# Substitutions in a nanobody against a NIPSNAP domain-containing protein

The target is a NIPSNAP domain-containing protein: MIHQLRIYEIFEHNKSAFHARFRDHAQRIMRKYGFEIVSMWEANSSQRTEFVYLLTWPDEVTKNAAWAKFMADEEWKEIKRVTSAEHGDLVGSIEDRVLVPTDYSPAFPGSS

The starting nanobody, numbered sequentially rather than by an antibody scheme: EVQLVESGGGVVQPGGSLRLSCAASGFTFSRSILYWYRQAAGIERELIASILPNGYAEYVDSVKGRFTISRDNSENTMYLQMNSLRAEDTGLYYCASEVRTSGGGEGEGKEYWGQGTLVTVSS

Structure prediction before any mutation:
Amino acid sequence: MIHQLRIYEIFEHNKSAFHARFRDHAQRIMRKYGFEIVSMWEANSSQRTEFVYLLTWPDEVTKNAAWAKFMADEEWKEIKRVTSAEHGDLVGSIEDRVLVPTDYSPAFPGSS
Amino acid sequence: EVQLVESGGGVVQPGGSLRLSCAASGFTFSRSILYWYRQAAGIERELIASILPNGYAEYVDSVKGRFTISRDNSENTMYLQMNSLRAEDTGLYYCASEVRTSGGGEGEGKEYWGQGTLVTVSS
């Protein structure tokens, strides 16, 4: 089991459009390809606003296959095109880290 | 300016081979997800292969075992090796890339397309 931490730069002037797109579309399409989101957060600093989410995967092969299929999804591509045309870029920098749990890490709430 | 230029299309007999190339410029190639699509006459464009920045490749069932997608990040070039070609492989082949305007990994960017290269498989 591995985790994947995603940190998106988002922008105060259009973050409501980002959240609507992720809430109403990205999550649903991700689930179609077997994505399992543990949790999602907004973070703010003096430098930028961030959207942060954590994924869980059984292994890296499963993660790679799911991402390839998600990125090729025609509905998702069209949604990104339409929202970008209407609102400009919703996402700036992206940080992506594969994480391996430590043996002393507590379980996530609600996991079994 | 983002550019994707396909080459290597042509006429081959069934069972033959072709290698398509996609030369890319104007973006950070090594961080982009790359795709091959094909379009037969009168049919919607279909995804046939994709390759992640880390080199992980995915294929549709109809080309698995016959086609190989690859990337050379030092030459900003993607390839499609097509073997055991069949008449139904005839079509216009496009390379595409999801291009980010800033740094980061997979997931978010604009999709850009080449003009296509024609592959004809006929006896």

All structures and binding effects described here are computed, not measured.

## Trial 1: Y56L

Problem: The binder's Tyr56, in CDR2, rests against target helix residues Asn64 and Ala65. What does Y56L do?

Solution: It is predicted to weaken binding, so the start remains the working design. The variant cannot be placed reliably, but leucine may cover the helix less well than a flat ring.

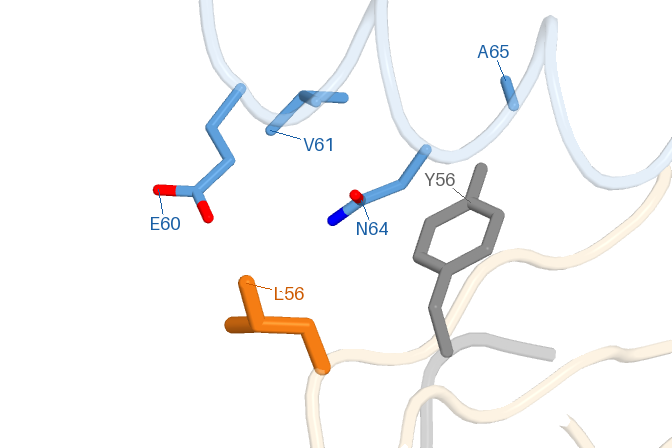
Y56L near target Asn64 and Ala65, with the old side chain gray, the new one orange and target residues blue. These views use one predicted model apiece and draw its polar contacts as dashes; the text counts only contacts that most of the models share.

## Trial 2: Y35T

Problem: In CDR1, Tyr35 hydrogen-bonds to the backbone of target Met71 and touches Ala72 and Lys77. How does Y35T fare?

Solution: The variant is a poorer predicted binder and is dropped. Its contacts are uncertain; threonine keeps a hydroxyl but probably lacks the reach to use it.

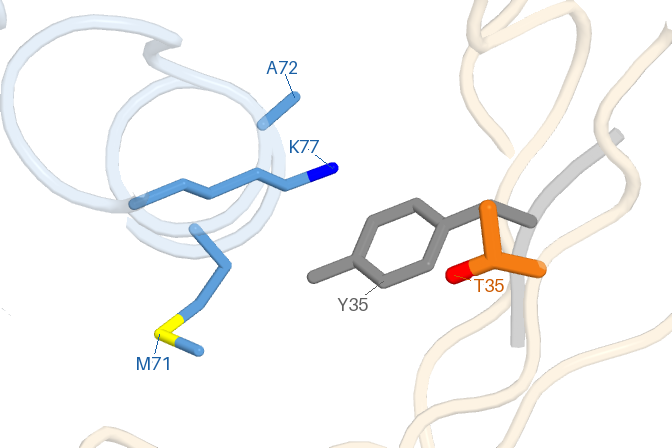
Y35T beside target Met71, Ala72 and Lys77.

## Trial 3: S102Q

Problem: Ser102 in CDR3 hydrogen-bonds to the backbone of target Ser93. What follows from S102Q?

Solution: The substitution is predicted to be neutral and is not kept. Glutamine only grazes target Glu9, Gly92 and Ser93, suggesting that the original bond contributes little.

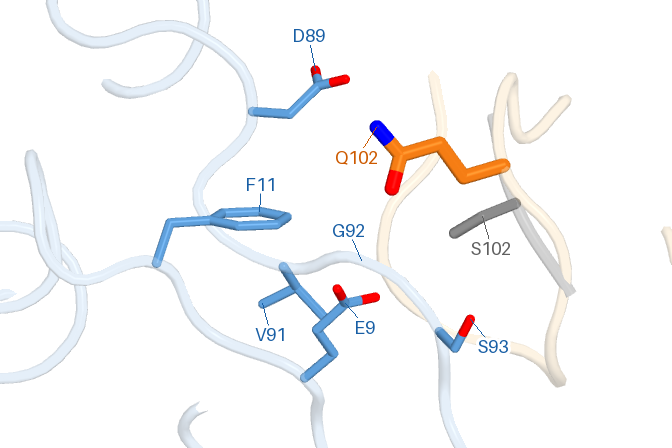
S102Q near target Glu9, Gly92 and Ser93.

## Trial 4: L52Q+E58V

Problem: In CDR2, Leu52 lies against target Asn64 and Ala68, and Glu58 against target Lys69. What is the effect of L52Q+E58V?

Solution: The pair is predicted to be deleterious and is set aside. No dependable complex emerges. Losing either a hydrophobic contact or a negative charge near the lysine could be responsible.

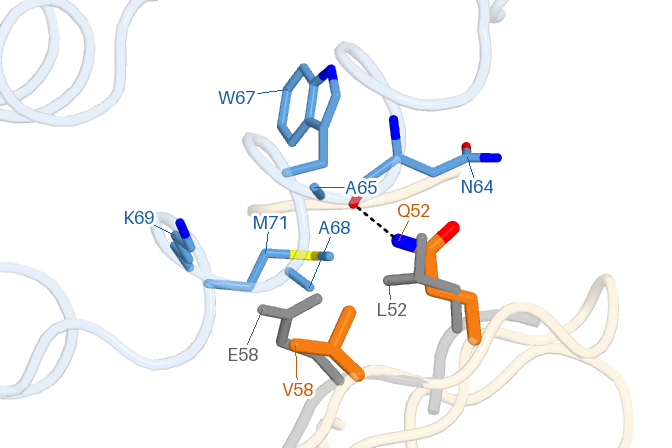
L52Q+E58V with target Asn64, Ala68 and Lys69.

## Trial 5: N54F+E108D

Problem: Binder Asn54 hydrogen-bonds to target Asn64. Glu108 in CDR3 forms a salt bridge with target Arg21 and touches Tyr8, Val91 and Ile94. How does N54F+E108D compare?

Solution: It is predicted to weaken binding, and the working design stands. The binding geometry is unresolved. Phenylalanine cannot make the side-chain hydrogen bond and aspartate may fall short of the arginine, but their effects cannot be separated.

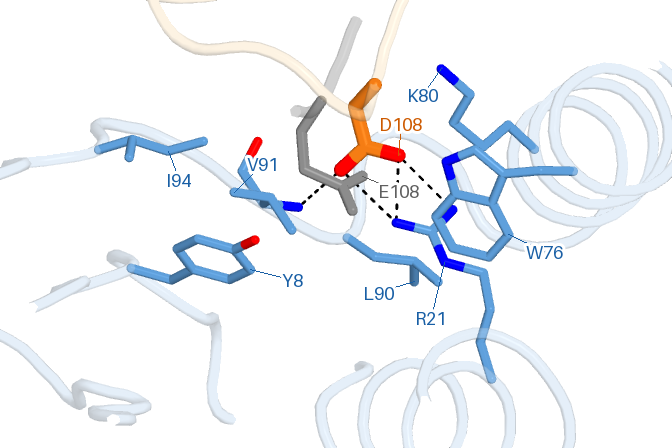
E108D among target Tyr8, Arg21, Val91 and Ile94.

## Trial 6: Y56N

Problem: Y56N puts a small amide where binder Tyr56 meets target Asn64 and Ala65. What happens?

Solution: This is a far poorer predicted binder, and it is discarded. Its placement is unclear, but since leucine also does poorly, the site probably favors a broad aromatic surface.

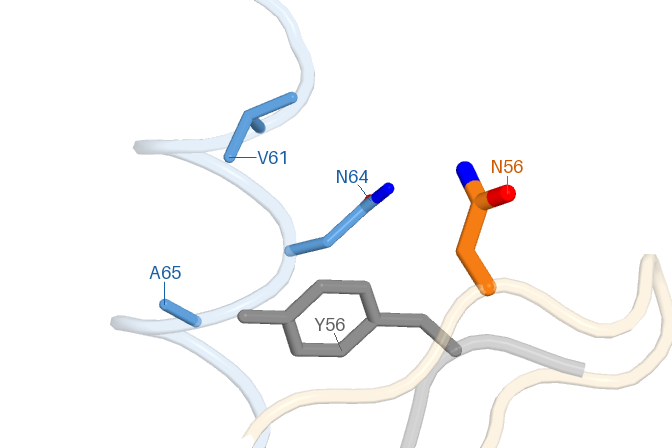
Y56N beside target Val61, Asn64 and Ala65.

## Trial 7: Y35H+E108R

Problem: Binder Tyr35 bonds to the target's Met71 backbone, while binder Glu108 pairs with target Arg21. What does Y35H+E108R do?

Solution: It is predicted to be strongly deleterious and is not adopted. No trustworthy contacts can be assigned. The new arginine may repel Arg21, and histidine may be too short for tyrosine's bond.

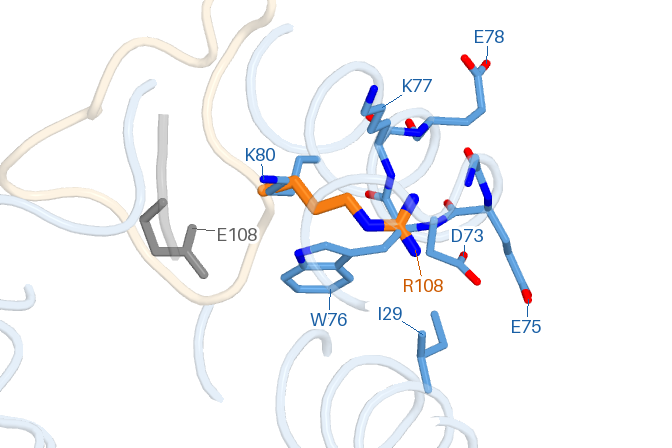
E108R, with the variant laid onto the earlier design's pose, near target Trp76, Lys77 and Lys80.

## Trial 8: L52I

Problem: Binder Leu52 contacts target Asn64 and Ala68. How does its isomer fare in L52I?

Solution: Binding is predicted to weaken, so leucine stays. The variant has no reliable modelled position, but isoleucine branches closer to the backbone and may fit the helix face awkwardly.

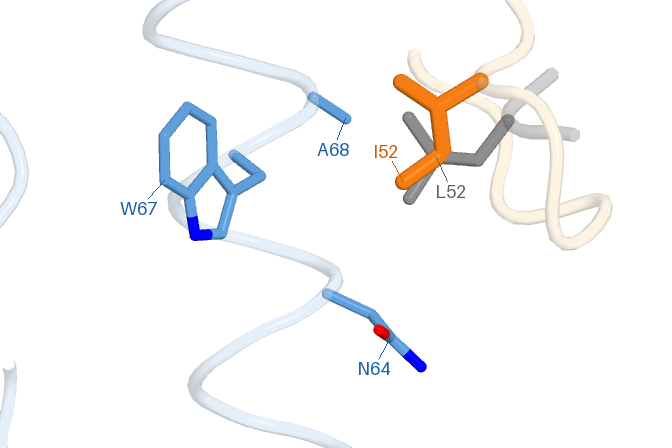
L52I beside target Asn64, Trp67 and Ala68.

## Trial 9: L52M

Problem: L52M offers the same target residues, Asn64 and Ala68, an unbranched side chain. What is the result?

Solution: Predicted binding is about the same, and leucine is retained. Methionine touches only Ala68; its flexibility probably lets it settle where isoleucine cannot.

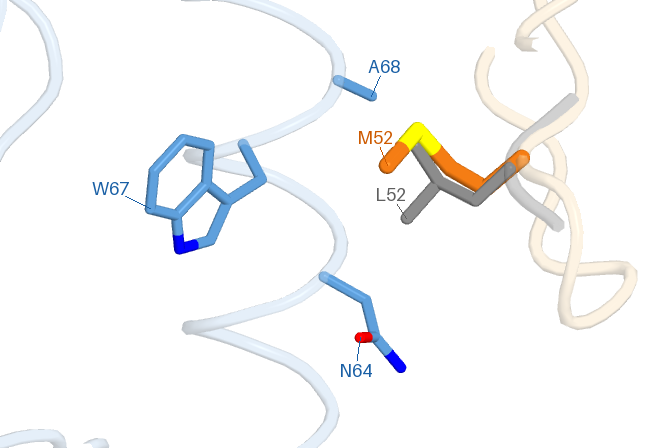
L52M beside target Asn64, Trp67 and Ala68.

## Trial 10: E106F

Problem: Glu106 in CDR3 hydrogen-bonds through its backbone to target Arg6. What does E106F change?

Solution: The variant is a far better predicted binder and becomes the working design. Phe106 keeps the backbone bond and lays its ring against target Trp67 and Met71. Burying these hydrophobic side chains probably explains the gain. Among other shifts, binder Glu108 gains a hydrogen bond to target Tyr8, while binder Glu98 loses its salt bridge to target Lys80.

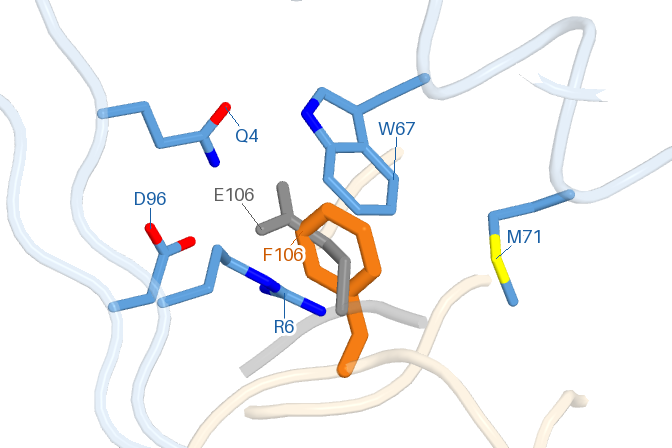
E106F with target Arg6, Trp67 and Met71.

## Trial 11: I33V+R100S

Problem: Ile33 in CDR1 touches target Met71. Arg100 in CDR3 bonds to the backbone of target Gly92 and leans on Ile94. How does I33V+R100S fare?

Solution: The pair is predicted to strengthen binding and is carried forward. Val33 still meets Met71, while Ser100 merely brushes Gly92 and Ile94. Binder Arg31 now bonds to the Ile94 backbone as binder Gly103 lets go. In CDR2, Leu52 reaches target Trp67 and Glu58 forms a salt bridge with target Lys69. Smaller side chains may let the loops reseat, though neither substitution can be credited alone.

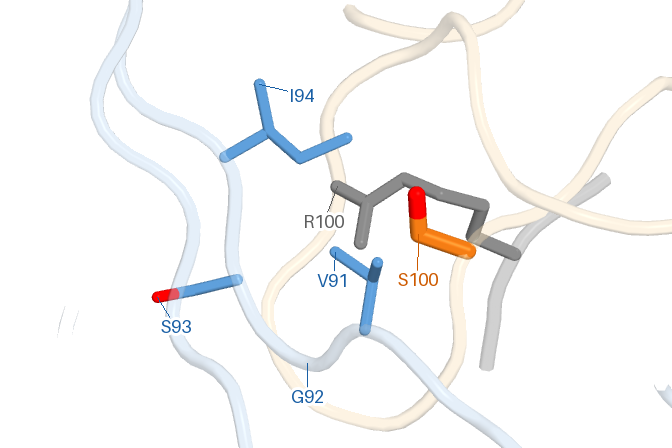
R100S near target Gly92, Ser93 and Ile94.

## Trial 12: S102R+G103D

Problem: Binder Ser102 now has no consistent target contact, and its neighbor Gly103 only skims target Ser93. What does S102R+G103D do?

Solution: It is predicted to be neutral, leaving the working design unchanged. Neither new residue engages the target steadily, so both charges probably face solvent. The salt bridge from binder Glu58 to target Lys69 disappears without evident cost.

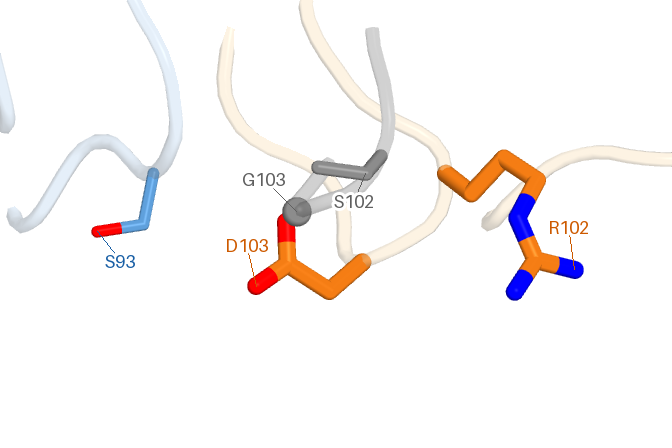
S102R+G103D near target Ser93, with the old binder laid onto the new pose.

## Trial 13: E111I

Problem: Glu111 in CDR3 lies along target Lys77 and forms a salt bridge with it. What is the effect of E111I?

Solution: Predicted binding hardly changes, and the substitution is not kept. Isoleucine still touches Lys77, and the binder's framework Tyr37 gains a hydrogen bond to target Glu74. Such contacts may offset the missing charge pair.

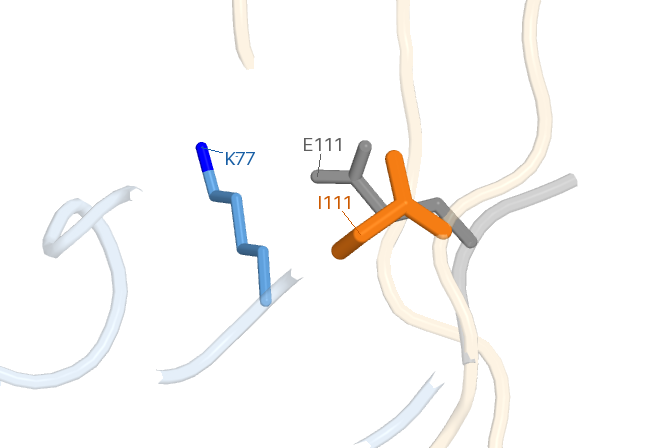
E111I beside target Lys77.

## Trial 14: S50N+E111D

Problem: Ser50 in CDR2 makes no lasting target contact, while binder Glu111 pairs with target Lys77. What follows from S50N+E111D?

Solution: The combination is predicted to be beneficial and joins the working design. Asn50 hydrogen-bonds to the backbone of target Ala68, and Asp111 preserves the salt bridge. Binder Tyr35 gains a bond to Lys77 as binder Tyr37 switches from that lysine to target Glu74. The richer polar network may explain the result, but either substitution could drive it.

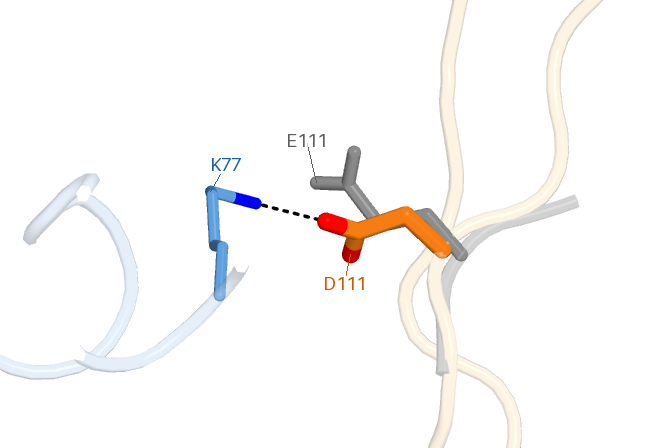
E111D beside target Lys77.

## Trial 15: V33Q+E108Y

Problem: Binder Val33 touches target Met71. Binder Glu108 bonds to target Tyr8 and Arg21, amid Trp76, Val91 and Ile94. How does V33Q+E108Y compare?

Solution: It is predicted to weaken binding greatly and is dropped. Gln33 loses steady contact with the target. Tyr108 nestles among target residues including Tyr8, Phe18, Phe22 and Trp76, but gives up glutamate's hydrogen bonds and salt bridge. The added packing apparently cannot make up for what the pair removes.

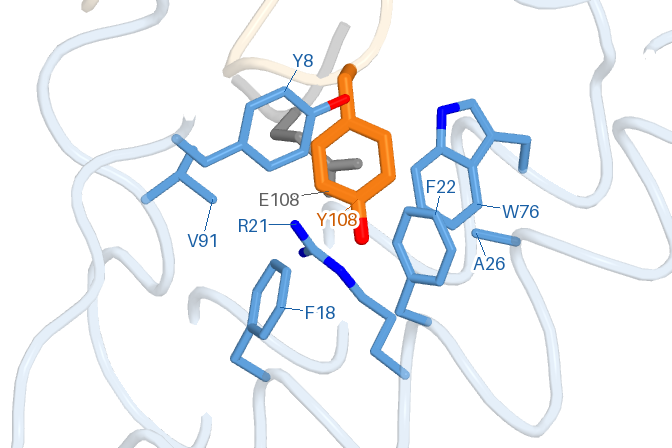
E108Y among target Tyr8, Phe18, Arg21, Phe22 and Trp76.

## Trial 16: N50E+G107I

Problem: Binder Asn50 bonds to the target's Ala68 backbone, and the backbone of Gly107 in CDR3 bonds to target Trp76. What does N50E+G107I do?

Solution: The result is a far poorer predicted binder, so the working design stands. Its arrangement on the target is uncertain. Glutamate cannot donate a hydrogen bond as asparagine does, and isoleucine may crowd or stiffen the loop; either could matter.

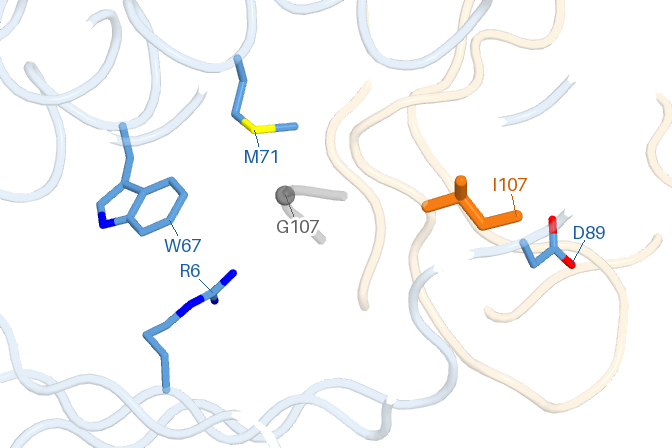
G107I, with the variant laid onto the earlier design's pose, near target Arg6, Trp67 and Met71.

## What the predictions favor

The best design, a far better predicted binder than the start, carries I33V+S50N+R100S+E106F+E111D: EVQLVESGGGVVQPGGSLRLSCAASGFTFSRSVLYWYRQAAGIERELIANILPNGYAEYVDSVKGRFTISRDNSENTMYLQMNSLRAEDTGLYYCASEVSTSGGGFGEGKDYWGQGTLVTVSS

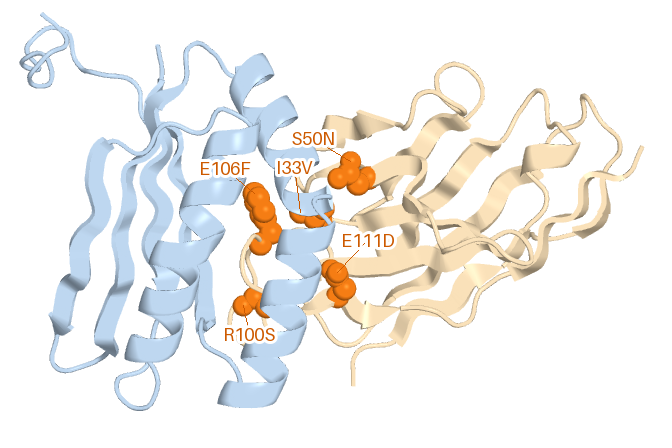
The final complex, with the target pale blue, the binder pale orange and side chains that differ from the start as orange spheres.

The predictions most clearly favor aromatic rings at three binder positions: Phe106 against target Trp67 and Met71, Tyr56 against Asn64 and Ala65, and Tyr35 reaching Met71 and Lys77. Binder position 52 suits leucine or methionine.

Paired substitutions give less direct support for a small hydrophobic residue at binder position 33, a hydrogen-bond donor at 50, a small side chain at 100, glycine at 107 and glutamate at 108, facing target Arg21. Positions 102, 103 and 111 tolerate the changes tried.

The predictions argue against shrinking Tyr35 or Tyr56 and against isoleucine at 52. With less certainty, they also disfavor glutamine at 33 or 52, glutamate at 50, hydrophobic replacements at 54 or 58, bulk at 107, and any shortening, removal or reversal of the charge-bearing side chain at 108.